The target is a RelE/StbE family addiction module toxin from Bacilli.

Target sequence: MNEYRIEVSESAQNDLREIVRYIQTDLTSPGTAEHFLDGIEKMLEQLAFMPQKFQYVRDDYLASKEYRYTRYKSYLIFYTVDDNHHFVYIHRILNSSRQWEYLI

Starting binder: MSKAEKALKKGASPVEIAKAAIEDARDILAEAKKIYSKYLKKNIKSKKEAQKRFDKFDEEASDIQILLLELYVKLQ

The predicted pose of the binder on its target:
């Protein structure tokens, strides 16, 4: 198998819940969260095939820990790659406007 | 036609068909949210009460949708 396994951390799952609840605060927009989850799904599938495609985080300390990121809309998906065991660990999914350096 | 049915007709692998079915399950929950939202707007006069009822359902359904996403990405 050439495909990497995707592991979604408990923190990243909680990040998704927070985002979805933010999107779905109004009766008038009940479908927007599902579009967001579809987009996240596609981004995670890209990581399963080419996890080294995206750049390291620009913070010097986090880059030294080999944290990488990719973007979906205003959100950053922070991950690391274990090449030896062929898996990608999704650490956090955070709005790019947040002080994410302190949250990872 | 559902995503699983489309995948089956294309001759996709059993894993790909199962993943498409997981996406279908998430889509069905999304449709349930839309149906319930429409019912609440039409039948509950208090906007505050309608929103409270929707929030309860939406929170629980969304938690399930996130678990379905996790199941989808883990399946090999």
């Amino acid at each position: 198998m050439n495909e990497y396994r995707i592991e979604v951390s408990e923190s990243a799952q909680n990040d998704l819940r927070e985002i979805v609840r933010y999107i779905q605060t109004d009766l008038t927009s009940p479908g927007t969260a599902e579009h967001f989850l579809d987009g996240i799904e596609k981004m995670l599938e890209q990581l399963a095939f080419m996890p080294q495609k995206f750049q390291y985080v620009r913070d010097d300390y986090l880059a030294s820990k080999e944290y990488r990121y990719t973007r979906y809309k205003s959100y950053l998906i922070f991950y690391t790659v274990d090449d030896n065991h062929h898996f990608v660990y999704i650490h956090r999914i955070l709005n790019s406007s947040r002080q994410w350096e302190y949250l990872i | 036609m559902s995503k699983a049915e489309k995948a089956l007709k294309k001759g996709a692998s059993p894993v790909e068909i199962a993943k498409a079915a997981i996406e279908d399950a998430r889509d069905i929950l999304a449709e349930a949210k839309k149906i319930y939202s429409k019912y609440l707007k039409k039948n509950i006069k208090s906007k505050k009460e309608a929103q409270k009822r929707f929030d309860k359902f939406d929170e629980e359904a969304s938690d399930i949708q996130i678990l379905l996403l996790e199941l989808y990405v883990k399946l090999q």

All structures and effects described here rest on computer predictions of the interface, not on measurements.

Q: What does E59R/Q65R, in helix 3, do to the starting binder?

A: Predicted binding is essentially unchanged, so the starting binder remains the working design. R65 trades a hydrogen bond to target E34 for salt bridges with E34, D38 and E41. Position 59 gives up its salt bridge with target R21 and now sets like charge against it. The gain and loss may cancel.

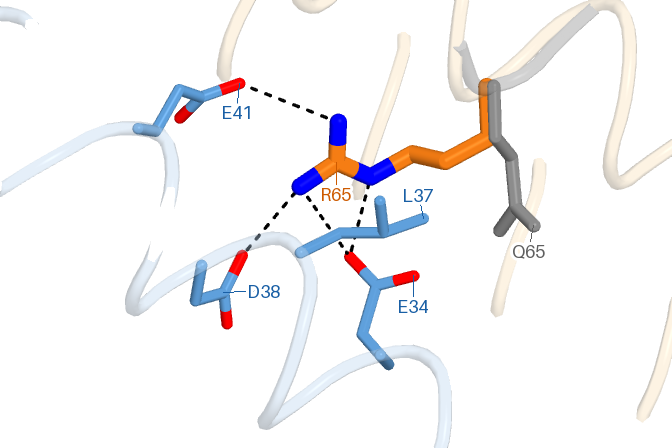
Q65R beside target E34, L37, D38 and E41, with the old side chain gray, the new one orange and target residues blue. The close-ups each come from a single predicted structure, whose polar contacts are dashed; the discussion ignores those that don't recur across predictions.

Q: How does the helix 3 mutant E59I/K74V fare?

A: It is a much poorer predicted binder. I59 still lies against target R21 but cannot pair with its charge, and V74 loses the lysine's faint contact with target I6. The hydrogen bond from binder D58 to target Q24 also disappears. These losses may contribute, though neither substitution is tested alone.

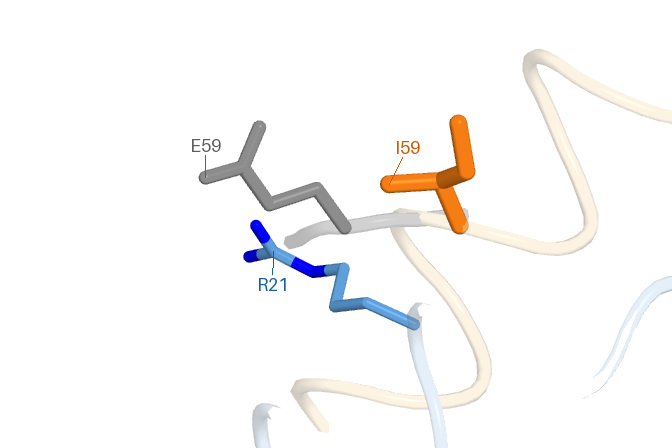
E59I next to target R21.

Q: What follows from A30G/D58M, in helices 2 and 3?

A: The predicted effect is negative. Methionine stays against target Q24 without the aspartate's hydrogen bond, while glycine gives up most of the alanine's contact with target E34. Binder Q65 loses its hold on that glutamate too. Glycine's flexibility may also loosen helix 2.

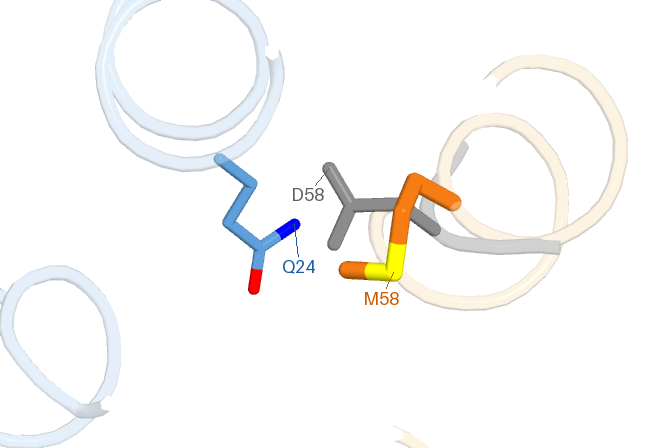
D58M next to target Q24.

Q: How does R26K/E59R/Q65R/Y72K compare with the working design?

A: Predicted binding is improved, and this mutant becomes the working design. In helix 3, K72 replaces the tyrosine's hydrogen bonds to target E41 and E45 with salt bridges. K26 in helix 2 keeps only the bridge to target E41, while R65 takes over the contacts with target L37 and D38. R59 again faces target R21. Since E59R/Q65R makes little difference, the gain probably involves R26K, Y72K or both.

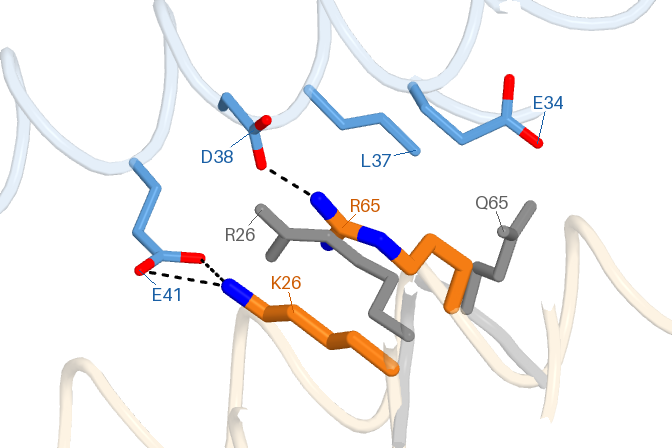
Q65R and R26K with target E34, L37, D38 and E41.

Q: What happens when helix 3 receives R65L/E70P?

A: Predicted binding stays about level, and the mutant is not kept. L65 rests on target E34 and L37, and binder K26 picks up the salt bridge to target D38, perhaps compensating. P70 touches target V8 and Q13 but loses the hydrogen bond to Q13. Proline usually strains a helix, yet no net cost shows here.

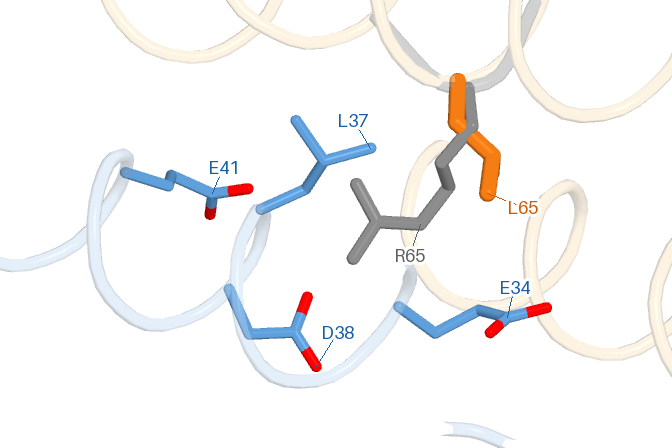
R65L with target E34, L37, D38 and E41.

Q: What is the effect of shortening two helix 3 side chains with L69V/E70A?

A: The predicted effect is positive, and both substitutions are carried forward. V69 keeps contact with target E41 but no longer reaches L37 or I40. A70 stays on target V8 without the hydrogen bond to Q13. Elsewhere, binder I66 reaches target Q13 and binder K74 forms a salt bridge with target E7, suggesting that smaller side chains let the helix settle more snugly.

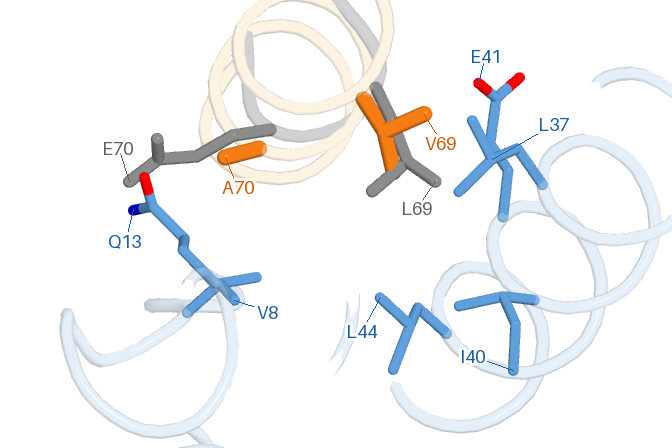
L69V and E70A among target V8, Q13, L37, I40, E41 and L44.

Q: Where does A4V/S62G/R65L/K74S leave the binder?

A: Predicted binding is about the same, so the working design stands. Position 4, in helix 1, has no lasting target contact. G62 loses the hydrogen bond to target Q24, and L65 and S74 lose salt bridges to target D38 and E7. New packing, including L65 on target E34 and binder I66 on target V20, may offset this.

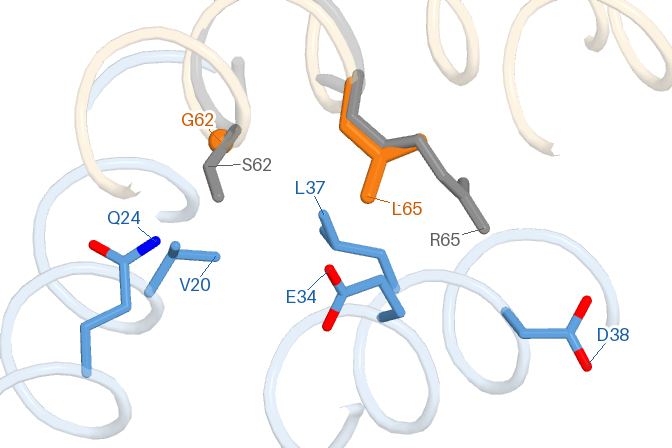
R65L and S62G with target V20, Q24, E34, L37 and D38.

Q: What does R65M/I66L do in the middle of helix 3?

A: Predicted binding is sharply reduced. M65 keeps target L37 but loses the salt bridge to D38. L66 still meets target L16, R17 and L37 but not Q13, and binder A70 and K74 lose their packing on target V8 and salt bridge to E7, respectively. Since mutants with R65L tolerate losing the arginine, suspicion falls on I66L, whose different branching may unseat the helix.

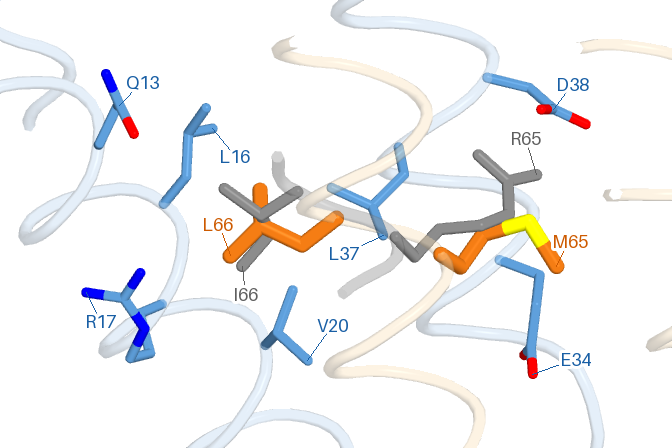
I66L and R65M with target Q13, L16, R17, V20, E34, L37 and D38.

Q: What comes of K26R/K72Y, which restores two starting residues?

A: This mutant is a poorer predicted binder. R26 pairs with target E41 just as the lysine does, but Y72 lies against target E41 and E45 without either salt bridge. Binder K33 also loses its bridge to target E34. The contacts point to positive charge at 72 as the likelier factor.

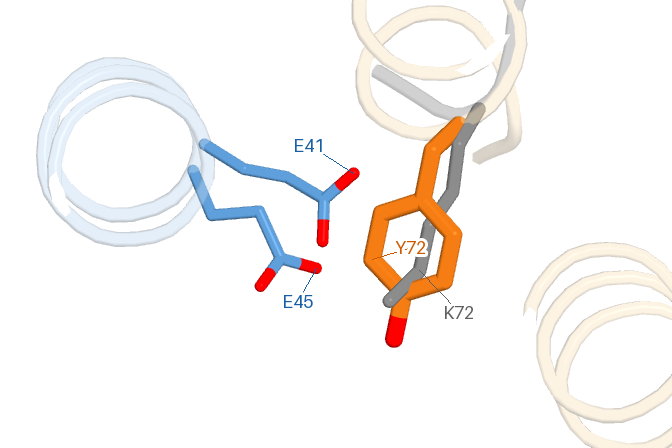
K72Y beside target E41 and E45.

Q: How does R59Q/R65K/V69W/Q76W turn out?

A: The predicted effect is strongly negative. The binder cannot be placed reliably, so its new contacts are unknown. In the working design, V69 lies against target E41, and the terminal Q76 touches target E3 and R5 and hydrogen-bonds to the Y4 backbone. Tryptophan may be too bulky at either site, though the other substitutions could contribute.

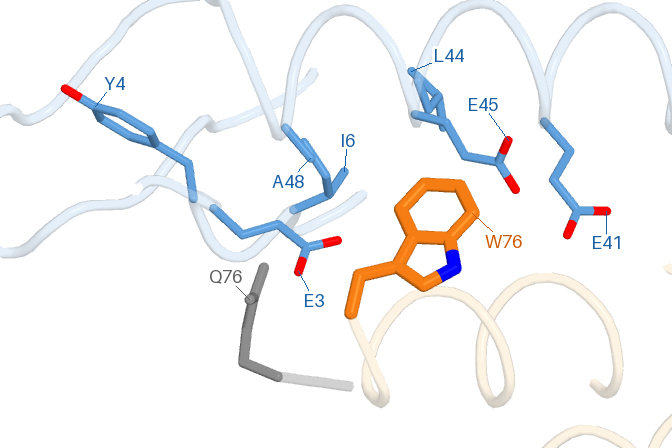
Q76W with target E3, Y4, I6, E41, L44, E45 and A48.

Q: What is the result of K19H/S62R/I66L/Q76N?

A: Predicted binding is greatly reduced, and again no trustworthy arrangement emerges. The original K19, in helix 2, only grazes target E3, whereas S62 hydrogen-bonds to target Q24 and I66 sits among target Q13, L16, R17 and L37. A long arginine and a reshaped neighbor may disrupt this central patch.

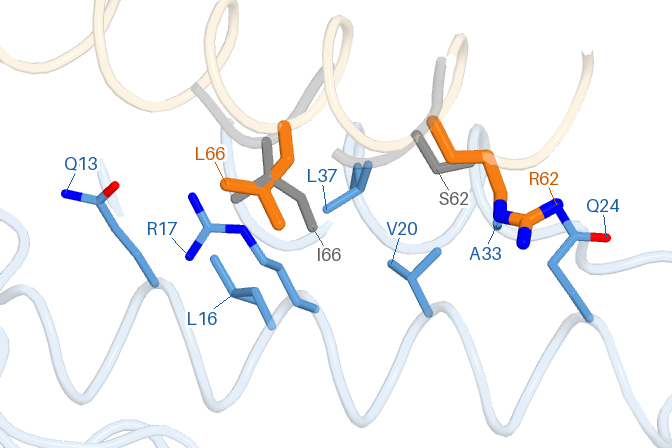
I66L and S62R with target Q13, L16, R17, V20, Q24, A33 and L37.

Q: How does the binder respond to S37A/Q76N?

A: The predicted effect is roughly neutral, and neither substitution is kept. Position 37, in helix 2, makes no consistent target contact either way. The shorter N76 still touches target E3 but loses R5 and the Y4 backbone hydrogen bond, suggesting that these contribute little.

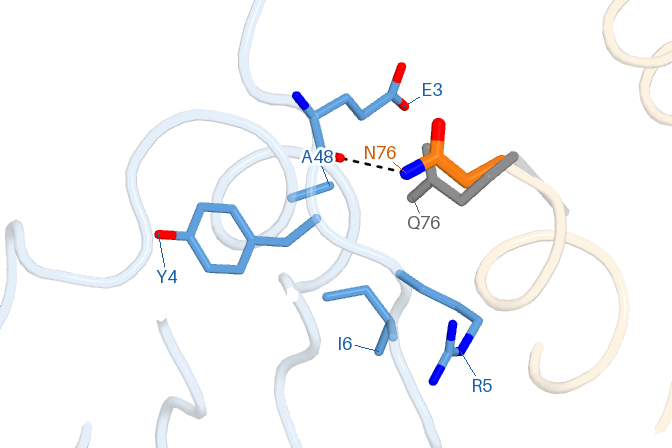
Q76N near target E3, Y4, R5, I6 and A48.

Q: What does S62L/L67E do in helix 3?

A: It gives a better predicted binder, which becomes the working design. L62 exchanges the serine's hydrogen bond to target Q24 for packing against V20, Q24, A33 and E34. E67 forms a salt bridge with target R17, which the leucine only brushes. Either gain may outweigh the losses, which include the bridge from binder K74 to target E7.

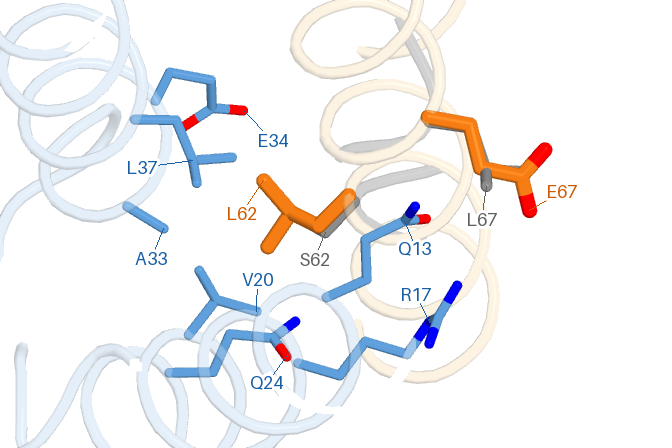
S62L and L67E with target Q13, R17, V20, Q24, A33, E34 and L37.

Q: How does A7L/I66L/V69F/V73L fare?

A: Predicted binding is much reduced. Position 7, in helix 1, stays off the interface. F69 extends to target L16, I40 and L44, while L66 loses target Q13 and L16, and L73 swaps target L44 for V8. Binder K72 also loses its bridge to target E45. The phenylalanine may gain its contacts by displacing its neighbors, though I66L is again suspect.

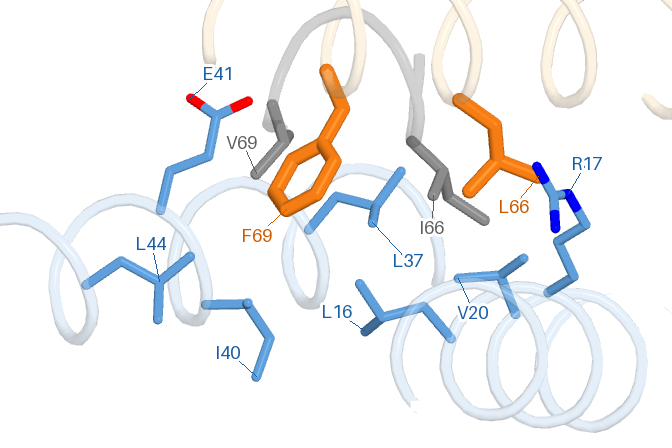
I66L and V69F among target L16, R17, V20, L37, I40, E41 and L44.

Q: What follows from K26Y/R59I/R65D/I66L?

A: The mutant is a far poorer predicted binder, with a placement too uncertain to read contacts from. It removes the positive charges paired with target E41 and D38, and D65 would probably repel that acidic stretch. I66L may add to the damage.

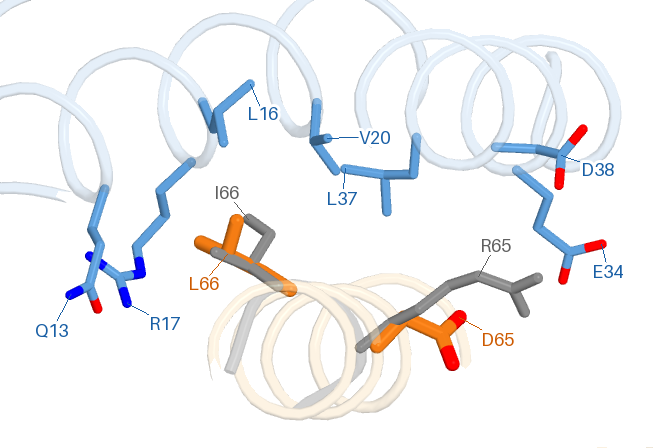
I66L and R65D with target Q13, L16, R17, V20, E34, L37 and D38.

Q: What happens with I44V/R65K?

A: The predicted effect is negative. Binder position 44 lies in a loop without lasting target contact. K65 retains target L37 and the D38 salt bridge but no longer rests on E34, and binder K72 loses its packing against target E41. Lysine may cover this surface less well than arginine, though an indirect effect of I44V is possible.

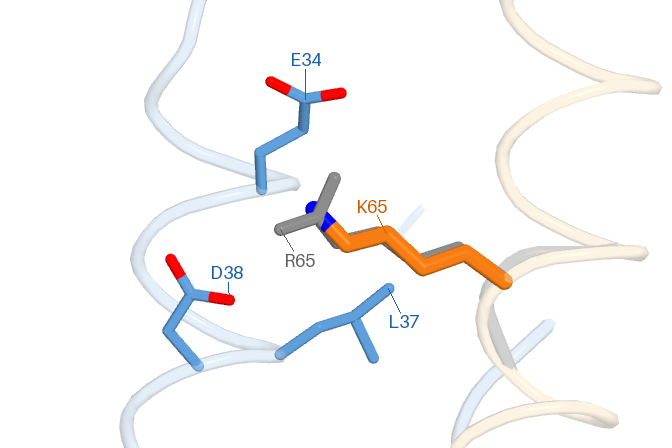
R65K beside target E34, L37 and D38.

Q: Where does E23D/Q76M leave the binder?

A: Predicted binding is essentially unchanged, so the working design stands. D23, in helix 2, still holds negative charge near target E41. M76 stays against target E3 and R5 without the Y4 backbone hydrogen bond, which again looks dispensable.

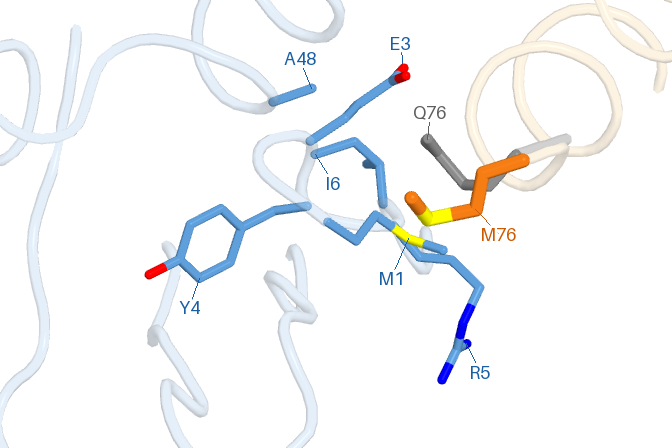
Q76M near target M1, E3, Y4, R5, I6 and A48.

Q: What is the effect of the aromatic pair R65Y/V73F?

A: Predicted binding is reduced. Y65 keeps target E34 and L37 but offers D38 a hydrogen bond instead of a salt bridge. F73 reaches beyond target I6 and L44 to E41 and E45, while binder A70, K72 and K74 all lose packing. Both the lost charge and crowding by the phenylalanine may matter.

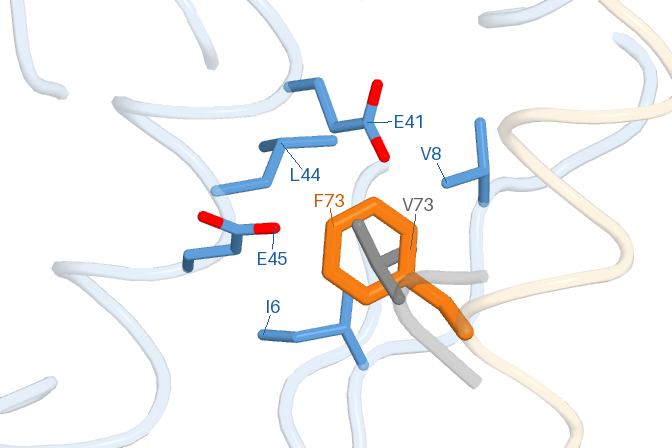
V73F among target I6, V8, E41, L44 and E45.

Q: How does K26Y/D58H/A70Y/V73W turn out?

A: The predicted effect is strongly negative, and the binder shifts on the target. Y26 replaces the salt bridge to target E41 with a hydrogen bond, and H58 leaves target Q24 for P30 and E34. Y70 moves from target V8 to Q13 and R17, while W73 leaves target I6 for V8, Q13 and L16. The large rings probably cannot fit where alanine and valine sit.

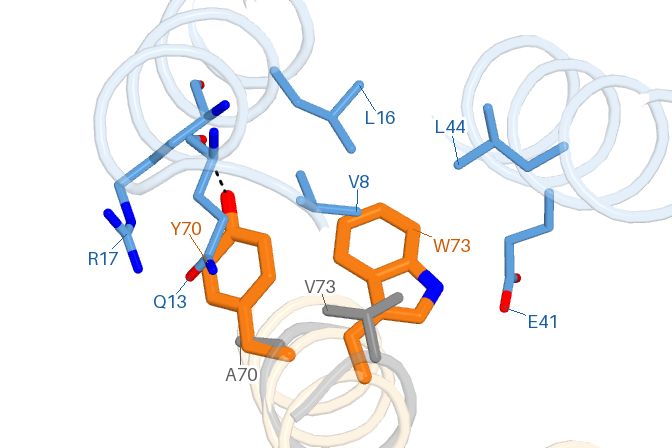
V73W and A70Y with target V8, Q13, L16, R17, E41 and L44, the old binder overlaid on the new pose.

The best design overall is the starting binder with R26K/E59R/S62L/Q65R/L67E/L69V/E70A/Y72K. It is a far better predicted binder than the start, and its interface is modelled with confidence.

Final binder: MSKAEKALKKGASPVEIAKAAIEDAKDILAEAKKIYSKYLKKNIKSKKEAQKRFDKFDREALDIRIELVALKVKLQ

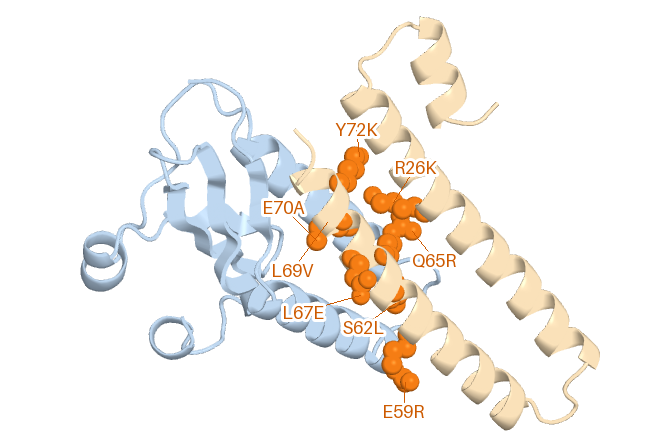
The final complex, with the target pale blue, the binder pale orange and side chains that differ from the start as orange spheres.

The predictions favor a binder whose helix 3 carries the interface with closely fitted nonpolar side chains: leucine at 62 against target V20 and A33, isoleucine at 66 against target L16, V20 and L37, and compact V69, A70 and V73 against target E41, V8, I6 and L44.

Around this core they favor complementary charges. Binder K26, K33, R65 and K72 meet the target's acidic E34, D38, E41 and E45, while binder E67 pairs with target R17 and binder D58 hydrogen-bonds to target Q24. Position 76 appears to accept glutamine, asparagine or methionine.

The predictions argue against aromatic bulk at 69, 70 and 73, negative charge at 65, loss of the lysine at 72, and leucine at 66, which accompanies a large predicted loss every time. Each appears only alongside other substitutions, so its individual cost remains an inference.